An antibody Fv modelled against inosine/xanthosine triphosphatase

An arginine in a loop of the target, met by both an aspartate and a tyrosine of the starting antibody, was the most distinctive residue of this site. The target was the inosine/xanthosine triphosphatase of Candidatus Uhrbacteria, or possibly one domain of it. All structures and effects described here were predicted by computation, and no binding was measured.

Target: MAVNVKQRPSCKALFSLGSKSPQKFLALYQALQELPIDPDGRIETIDTDSRVNTQPFGHEETLLGARNRAIAAKVFRPGSIAIGIESGIFKIENGYEDRAIVVACLGDLEFVETSAGLALPMDIVEQARLLGFENTTFGQVLAASHPEVDHRDPHRFLTDGKTSRIDLLVPPLLTVLRQTLAFKPRRNLPQV

Starting Fv: VH: EVQLQQSGVELVRAGSSVKMSCKASGYNFTKAKINWVKQRPGQGLEWIGYNRPSTGSTTYNEKFKGKTTLTVDKSSNTAYMQLRSLTSEDSAVYFCARFSISSYSILGDYWGQGTTLTVSS VL: DIQMTQIPSSLSASLGDRVSISCRASQDIESRLNWYQQKPDGTIKLLIYFADYLQSGVPSRFSGSGSGTDYSLTISNLEQEDIATYFCQQKTFGPTTFGGGTKLEIK

Folding the sequences together gives this model.
Amino acid sequence: MAVNVKQRPSCKALFSLGSKSPQKFLALYQALQELPIDPDGRIETIDTDSRVNTQPFGHEETLLGARNRAIAAKVFRPGSIAIGIESGIFKIENGYEDRAIVVACLGDLEFVETSAGLALPMDIVEQARLLGFENTTFGQVLAASHPEVDHRDPHRFLTDGKTSRIDLLVPPLLTVLRQTLAFKPRRNLPQV
Amino acid sequence: EVQLQQSGVELVRAGSSVKMSCKASGYNFTKAKINWVKQRPGQGLEWIGYNRPSTGSTTYNEKFKGKTTLTVDKSSNTAYMQLRSLTSEDSAVYFCARFSISSYSILGDYWGQGTTLTVSS
Amino acid sequence: DIQMTQIPSSLSASLGDRVSISCRASQDIESRLNWYQQKPDGTIKLLIYFADYLQSGVPSRFSGSGSGTDYSLTISNLEQEDIATYFCQQKTFGPTTFGGGTKLEIK
Repeated sequence: MAVNVKQRPSCKALFSLGSKSPQKFLALYQALQELPIDPDGRIETIDTDSRVNTQPFGHEETLLGARNRAIAAKVFRPGSIAIGIESGIFKIENGYEDRAIVVACLGDLEFVETSAGLALPMDIVEQARLLGFENTTFGQVLAASHPEVDHRDPHRFLTDGKTSRIDLLVPPLLTVLRQTLAFKPRRNLPQV
Repeated sequence: EVQLQQSGVELVRAGSSVKMSCKASGYNFTKAKINWVKQRPGQGLEWIGYNRPSTGSTTYNEKFKGKTTLTVDKSSNTAYMQLRSLTSEDSAVYFCARFSISSYSILGDYWGQGTTLTVSS
Repeated sequence: DIQMTQIPSSLSASLGDRVSISCRASQDIESRLNWYQQKPDGTIKLLIYFADYLQSGVPSRFSGSGSGTDYSLTISNLEQEDIATYFCQQKTFGPTTFGGGTKLEIK
């Protein structure tokens, strides 16, 4: 389903991110610097609807959410490299992990990568399930019992401050960006 | 520990030039931009531009393009700002600041102590 | 260029008070706004980034809020060390710009 988005005539961004999330923006910003590409003035963020549950569960739902955001961003800015990012809960042999799926679009090309997993406490996942994945994330459940937790980045709490959500997003972003840029000449792109 | 150490107080005559420095330590100098900011009493803060230590290139605020030259020396982890054709309007404190890609800070997370420039007629 | 209007220009309050400083942008800056503290000795440190994210090592009595064009910094339970000038800064497209500053004094 196409997203009806108003065009912004003065924007010259090379990259369009299908999210207003500061965490996703900062991850894309950091990934571009590591390529390196100067990200200043090159990223437009677009408010998009993933059209999946607030807490995606499993690969199919998480991928669909990321893809919907990337496509909506592509529709808004057709000439840009459009990025969609969605995190979900993934079942593994002995529990659950949080993983993100990153989708990059350039014209008709699509590149997909999945982040490393971060193990989740089973009781937190089951509590979020009982409250309903439509409206409840594991981060919100965790923050309800641990007020020091930022529900937008519970990863720092779960890793004793060692790994943030941004840290997990940068590697898959680098991968899809390198793949995308192989199909787009990088001449005259300013480096950091 | 990240540190930005700026050069000392400058007292110079109008019409001359001055070059001030910002020495970085405690991080990989090439992974972050060095921004320069001017502060005059009562005027607040103005962004001048930044060095890109990785390439040695610069970006300038258009207001300062004819006034300033920004350079880097990667071997000494030092960024430089030169001001030319000095007038009393150039009397200010000048700061350098690191623009880092740390998890939650993309602008000015560490600042030098400032270099005070006084331009005499 | 995006103009940042910061109000008030100065503020006097008592220890333990709660104060707020306003920052308005001339156009939507998408919460790409930072708050800085400049101590009387001239040193500057980052307090808040992306409108409401607290920088590591900054006391929780500092908080940020706002969206679009209107933003604020709130300092609760004022302490002596909070004597400073506070600046907002935006970074979206074009040159980064700062608010005019708010000088905070404690009675």

Numbering runs sequentially along each chain. Antibody residues are marked VH or VL, and unmarked residues belong to the target. The arginine, Arg152, paired with VL Asp52 and lay against VL Tyr53. VL Phe50 rested on the helical residues Pro22, Phe25 and Leu26, while VH Lys33 and VH Tyr50 engaged Asp38 and Asp40. Each round modified the parent, the best design up to that point.

Round 1 changed VL Gly94 to Arg in CDR-L3, where the glycine had no steady contact. The modelled interface improved, and the substitution was kept. The arginine lay against Gln7 and formed a salt bridge with Asp40, while the pose shifted and VL Lys91 lost its own bridge to that aspartate. Reaching the acidic loop from this position probably contributed.

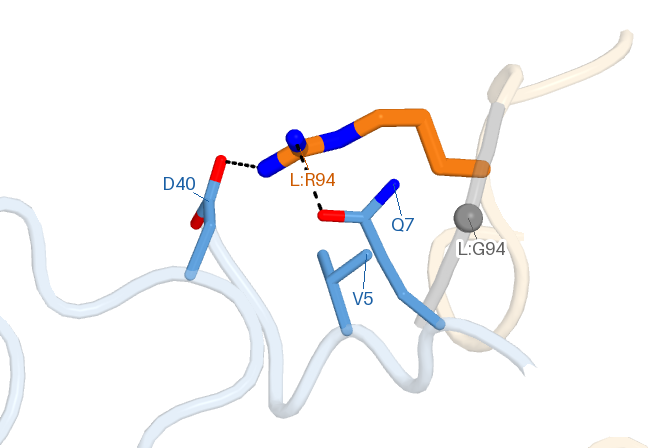
VL Gly94 to Arg near Gln7 and Asp40, with the old residue in gray, the new in orange and the target in blue. These views use one predicted model apiece and draw its polar contacts as dashes; the text counts only contacts that most of the models share.

Round 2 took VH Arg52 to Lys in CDR-H2. The arginine had leaned on Asp38 and hydrogen-bonded to the backbone of Leu35 and Ile37. This was a predicted loss, and the parent stood. Lysine retained only the bond to Leu35, suggesting that charge alone could not replace the broad, flat guanidinium group.

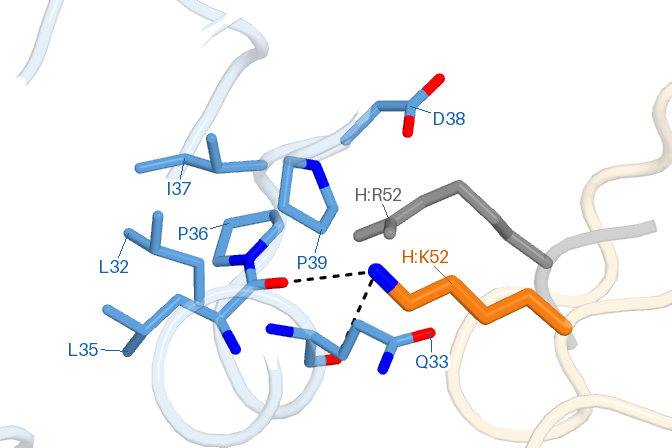
VH Arg52 to Lys beside Leu35, Ile37 and Asp38.

Round 3 combined VH Arg52 to Asn, VL Tyr53 to Arg and VL Lys91 to Phe. Besides the arginine's contacts, this involved the tyrosine's packing against Pro22, Gln23 and Arg152, and the lysine's faint contact with the target's N-terminus. The set was predicted to be very harmful and was dropped. No reliable pose emerged, so no single substitution could be blamed.

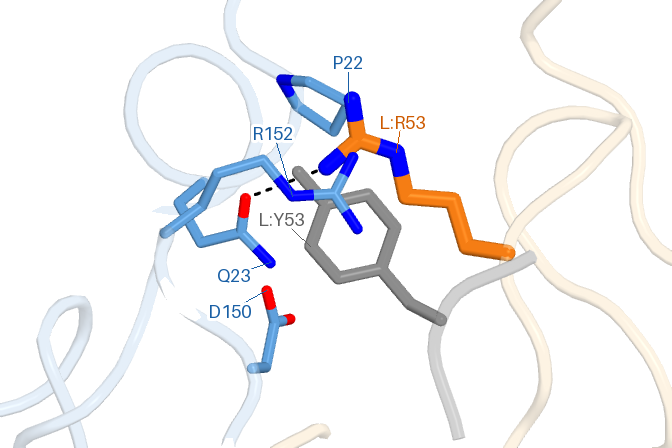
VL Tyr53 to Arg, with Pro22, Gln23 and Arg152.

In round 4, VL Tyr53 to Ile accompanied VL Lys91 to Gly and VL Thr92 to Ile. The first two positions had the contacts just described, and the threonine had rested on Lys6. The modelled interface deteriorated sharply, and these too were discarded. The Fv again could not be placed with confidence. Both rounds had removed the ring at VL 53, but both had also altered VL 91.

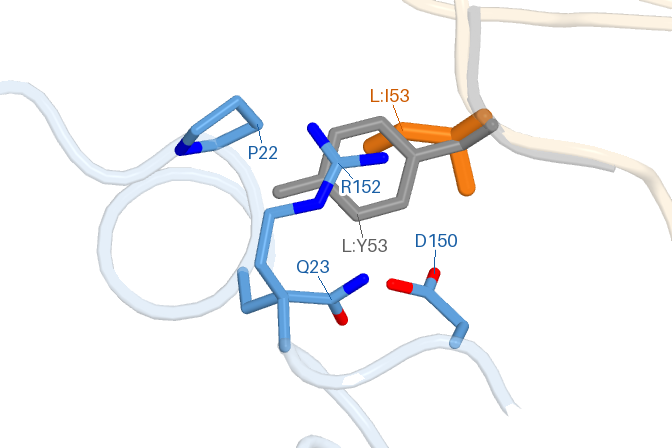
VL Tyr53 to Ile, with Pro22, Gln23 and Arg152.

Round 5 changed VH Ile101 to Tyr, at a CDR-H3 position lying against Leu26 and Tyr29. The substitution was predicted to be harmless but no better, so isoleucine stayed. Tyrosine kept the Leu26 contact and lost Tyr29; the extra bulk apparently added little.

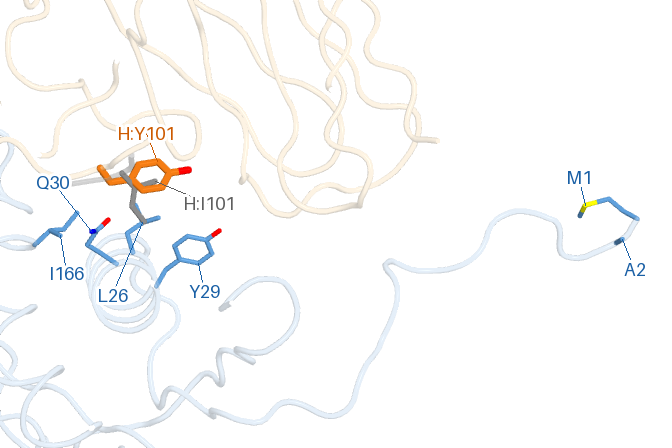
VH Ile101 to Tyr near Leu26, Tyr29 and Gln30.

Round 6 tested VL Tyr53 to Phe alone, at the CDR-L2 ring set against Pro22, Gln23 and Arg152. It was expected to help and entered the parent. Phenylalanine preserved all of that packing, so the hydroxyl seemed dispensable, although the local contacts did not explain the gain.

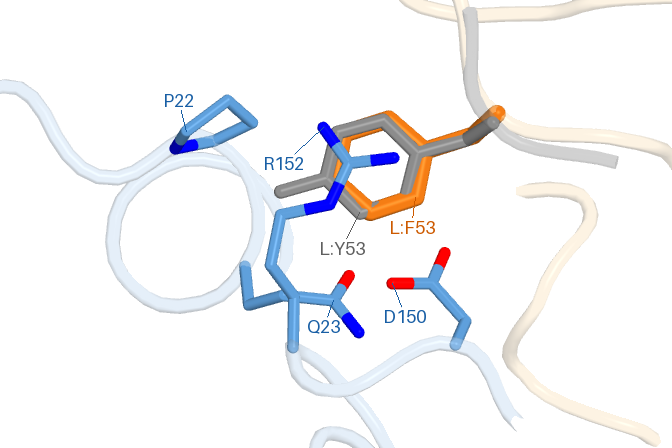
VL Tyr53 to Phe among Pro22, Gln23 and Arg152.

Round 7 changed VH Arg52 to Phe. In this parent the arginine touched Asp38 and bonded to the backbone of Leu35, Ile37 and Val192. A predicted gain followed, and the substitution was carried forward. The ring settled against Gln33, Pro36 and Asp38, and VH Ser54 also met Pro36. Taken with the lysine result, this suggested that a flat packing surface mattered more here than positive charge.

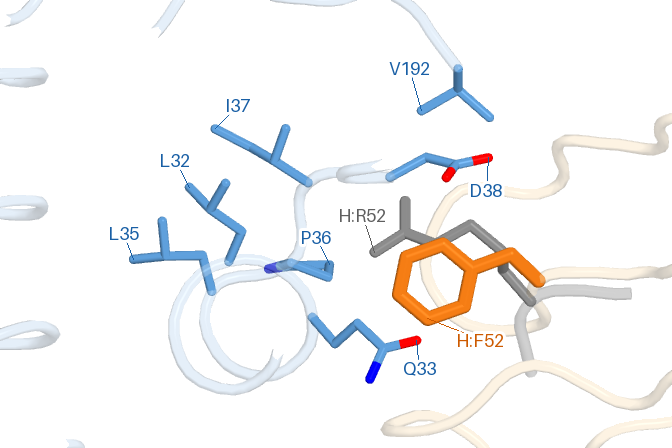
VH Arg52 to Phe beside Gln33, Pro36 and Asp38.

VH Ser103 to Gly, in round 8, involved a CDR-H3 residue without a steady partner. The modelled interface was essentially unchanged, and serine remained. Glycine hydrogen-bonded to Arg156 through its backbone, an interaction that needs no side chain and brought no evident advantage.

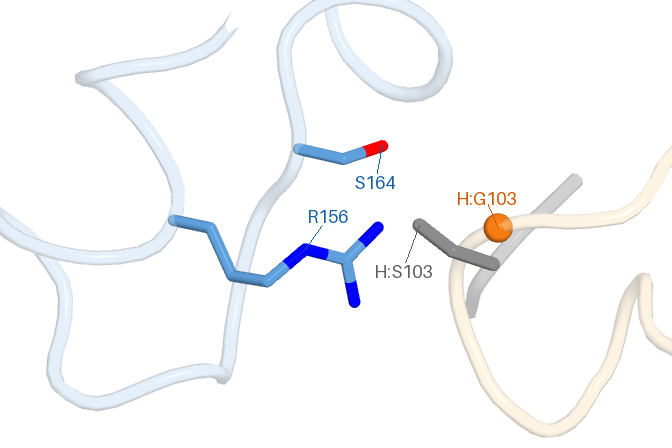
VH Ser103 to Gly near Arg156 and Ser164.

Round 9 joined VH Lys31 to Ser, VH Lys33 to Ile and VH Tyr104 to Glu. VH Lys31 had bonded to the Glu34 backbone, VH Lys33 had bonded to Tyr29 and formed salt bridges with Asp38 and Asp40, and VH Tyr104 had grazed Asp167. Together they were expected to hurt badly, and none was kept. In a shifted pose, the serine brushed Gln30 and Gln33, the isoleucine made a backbone hydrogen bond to Gln33, and the glutamate found no stable partner. Losing the salt bridges was a plausible cause, though it was not isolated.

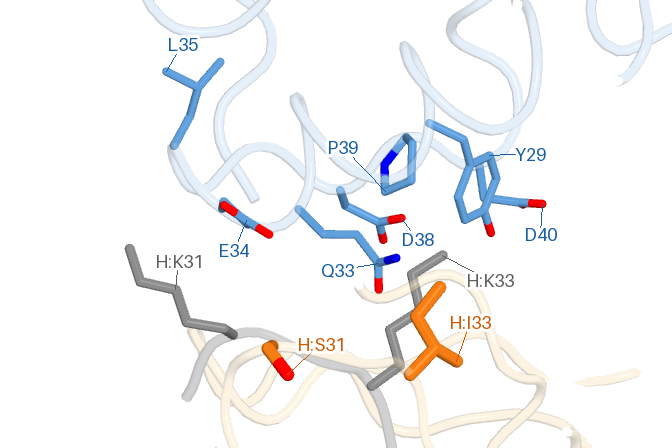
VH Lys33 to Ile and VH Lys31 to Ser, with Tyr29, Glu34, Asp38 and Asp40.

Round 10 took VH Lys31 to Arg, at the CDR-H1 position bonded to the Glu34 backbone. Neither gain nor loss was predicted, and lysine was retained. Arginine made the same bond, so either long, basic side chain seemed to serve.

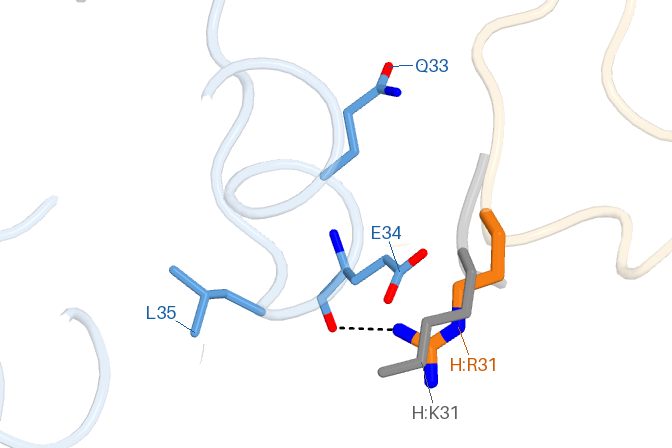
VH Lys31 to Arg beside Gln33, Glu34 and Leu35.

Round 11 changed VL Phe53 to Gln, where the ring had covered Pro22, Gln23 and Arg152. The predicted loss was large, and phenylalanine stayed. The pose moved, and glutamine only skimmed Gln23, Asp150 and Arg152. A flexible polar side chain probably could not replace an aromatic face against proline and arginine.

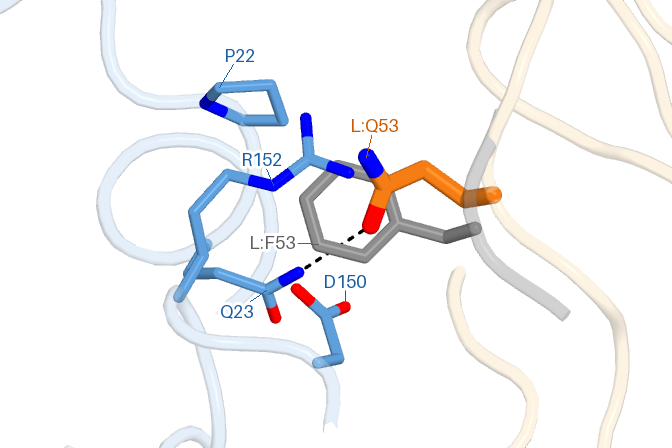
VL Phe53 to Gln, with Pro22, Gln23, Asp150 and Arg152.

Round 12 brought together VH Tyr104 to Thr, VL Thr92 to Tyr and VL Phe93 to Gln. The old residues had, respectively, grazed Asp167, made a backbone hydrogen bond to Arg8 and rested on Gln7. The combination was predicted to be helpful and became the parent. The pose shifted, with VH Thr104 just reaching Lys162, VL Tyr92 bonding backbone to backbone with Gly41, and VL Gln93 brushing Asp40 and Gly41. CDR-L3 may have sat better against the acidic loop, but the credit could not be divided.

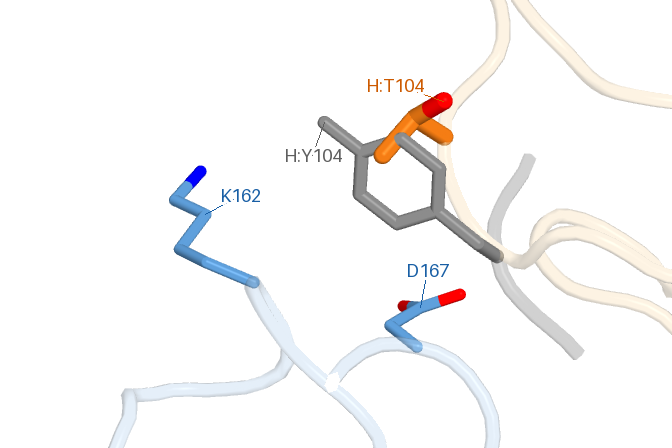
VH Tyr104 to Thr near Lys162 and Asp167.

In round 13, VL Tyr49 to Leu altered a framework residue that lay against Leu26. The modelled interface deteriorated greatly, so tyrosine was retained. Leucine scarcely reached Leu26 and the pose changed, suggesting that the longer, flat side chain helped seat the Fv on this helix.

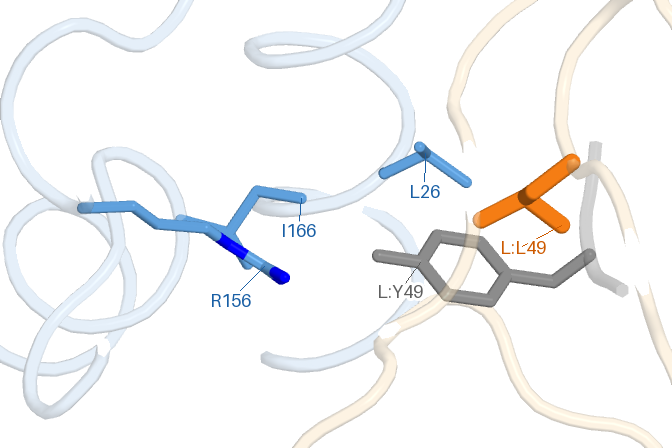
VL Tyr49 to Leu near Leu26, Arg156 and Ile166.

Round 14 changed VL Arg94 to Asn. By then the arginine formed a salt bridge with Asp38 but also lay close to Arg42. The substitution was expected to help and was adopted. In an adjusted pose, asparagine hydrogen-bonded to Asp40. Like arginine before it, it reached the acidic loop as glycine had not, but presumably without repulsion from Arg42.

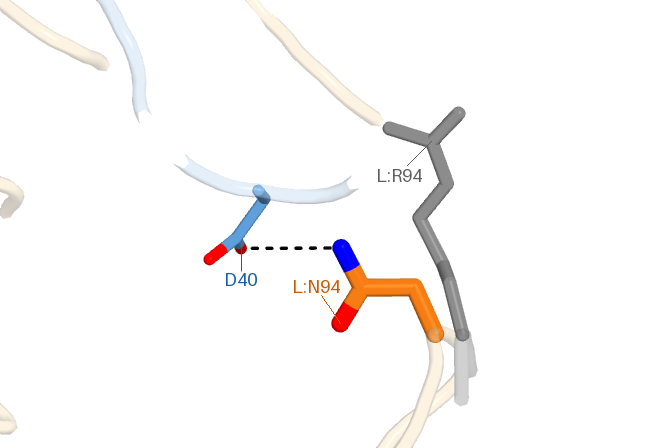
VL Arg94 to Asn beside Asp40, with the old Fv laid onto the new pose.

Round 15 took VH Thr104 to Ser, where threonine had only light contact with Arg156, Ser164 and Asp167. The predicted effect was neutral, and the parent stood. Serine merely grazed Asp167, consistent with a peripheral position.

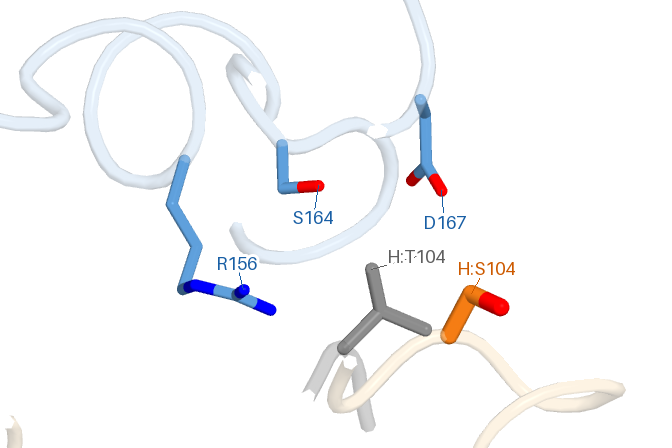
VH Thr104 to Ser near Arg156, Ser164 and Asp167.

The best design was that of round 14, with a confidently modelled interface and a large predicted gain over the start. Its new residues were VH Phe52 and Thr104, and VL Phe53, Tyr92, Gln93 and Asn94.

Final Fv: VH: EVQLQQSGVELVRAGSSVKMSCKASGYNFTKAKINWVKQRPGQGLEWIGYNFPSTGSTTYNEKFKGKTTLTVDKSSNTAYMQLRSLTSEDSAVYFCARFSISSTSILGDYWGQGTTLTVSS VL: DIQMTQIPSSLSASLGDRVSISCRASQDIESRLNWYQQKPDGTIKLLIYFADFLQSGVPSRFSGSGSGTDYSLTISNLEQEDIATYFCQQKYQNPTTFGGGTKLEIK

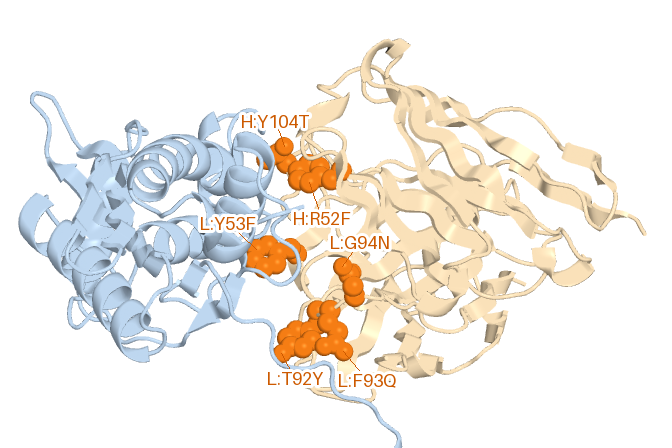
The final complex, with the target in pale blue, the Fv in pale orange and the side chains that differ from the start as orange spheres.

Overall, the predictions favored aromatic side chains against the target's prolines and nearby helical surface: phenylalanine at VL 53 on Pro22 and Arg152, tyrosine at VL 49 on Leu26, and phenylalanine at VH 52 on Pro36. At Asp38 and Asp40, the favored design offered VH Lys33, VH Tyr50 and a neutral hydrogen-bond donor at VL 94, although only the last was tested singly. VL Phe50 and the salt bridges from VL Glu30 to Lys20 and VL Asp52 to Arg152 also carried the modelled interface but were never varied. VH 31, 101, 103 and 104 tolerated the single substitutions tried. The predictions argued against giving up the rings at VL 49 and 53, against lysine at VH 52 and, more tentatively, against removing VH Lys33 or placing a positive charge near Arg42.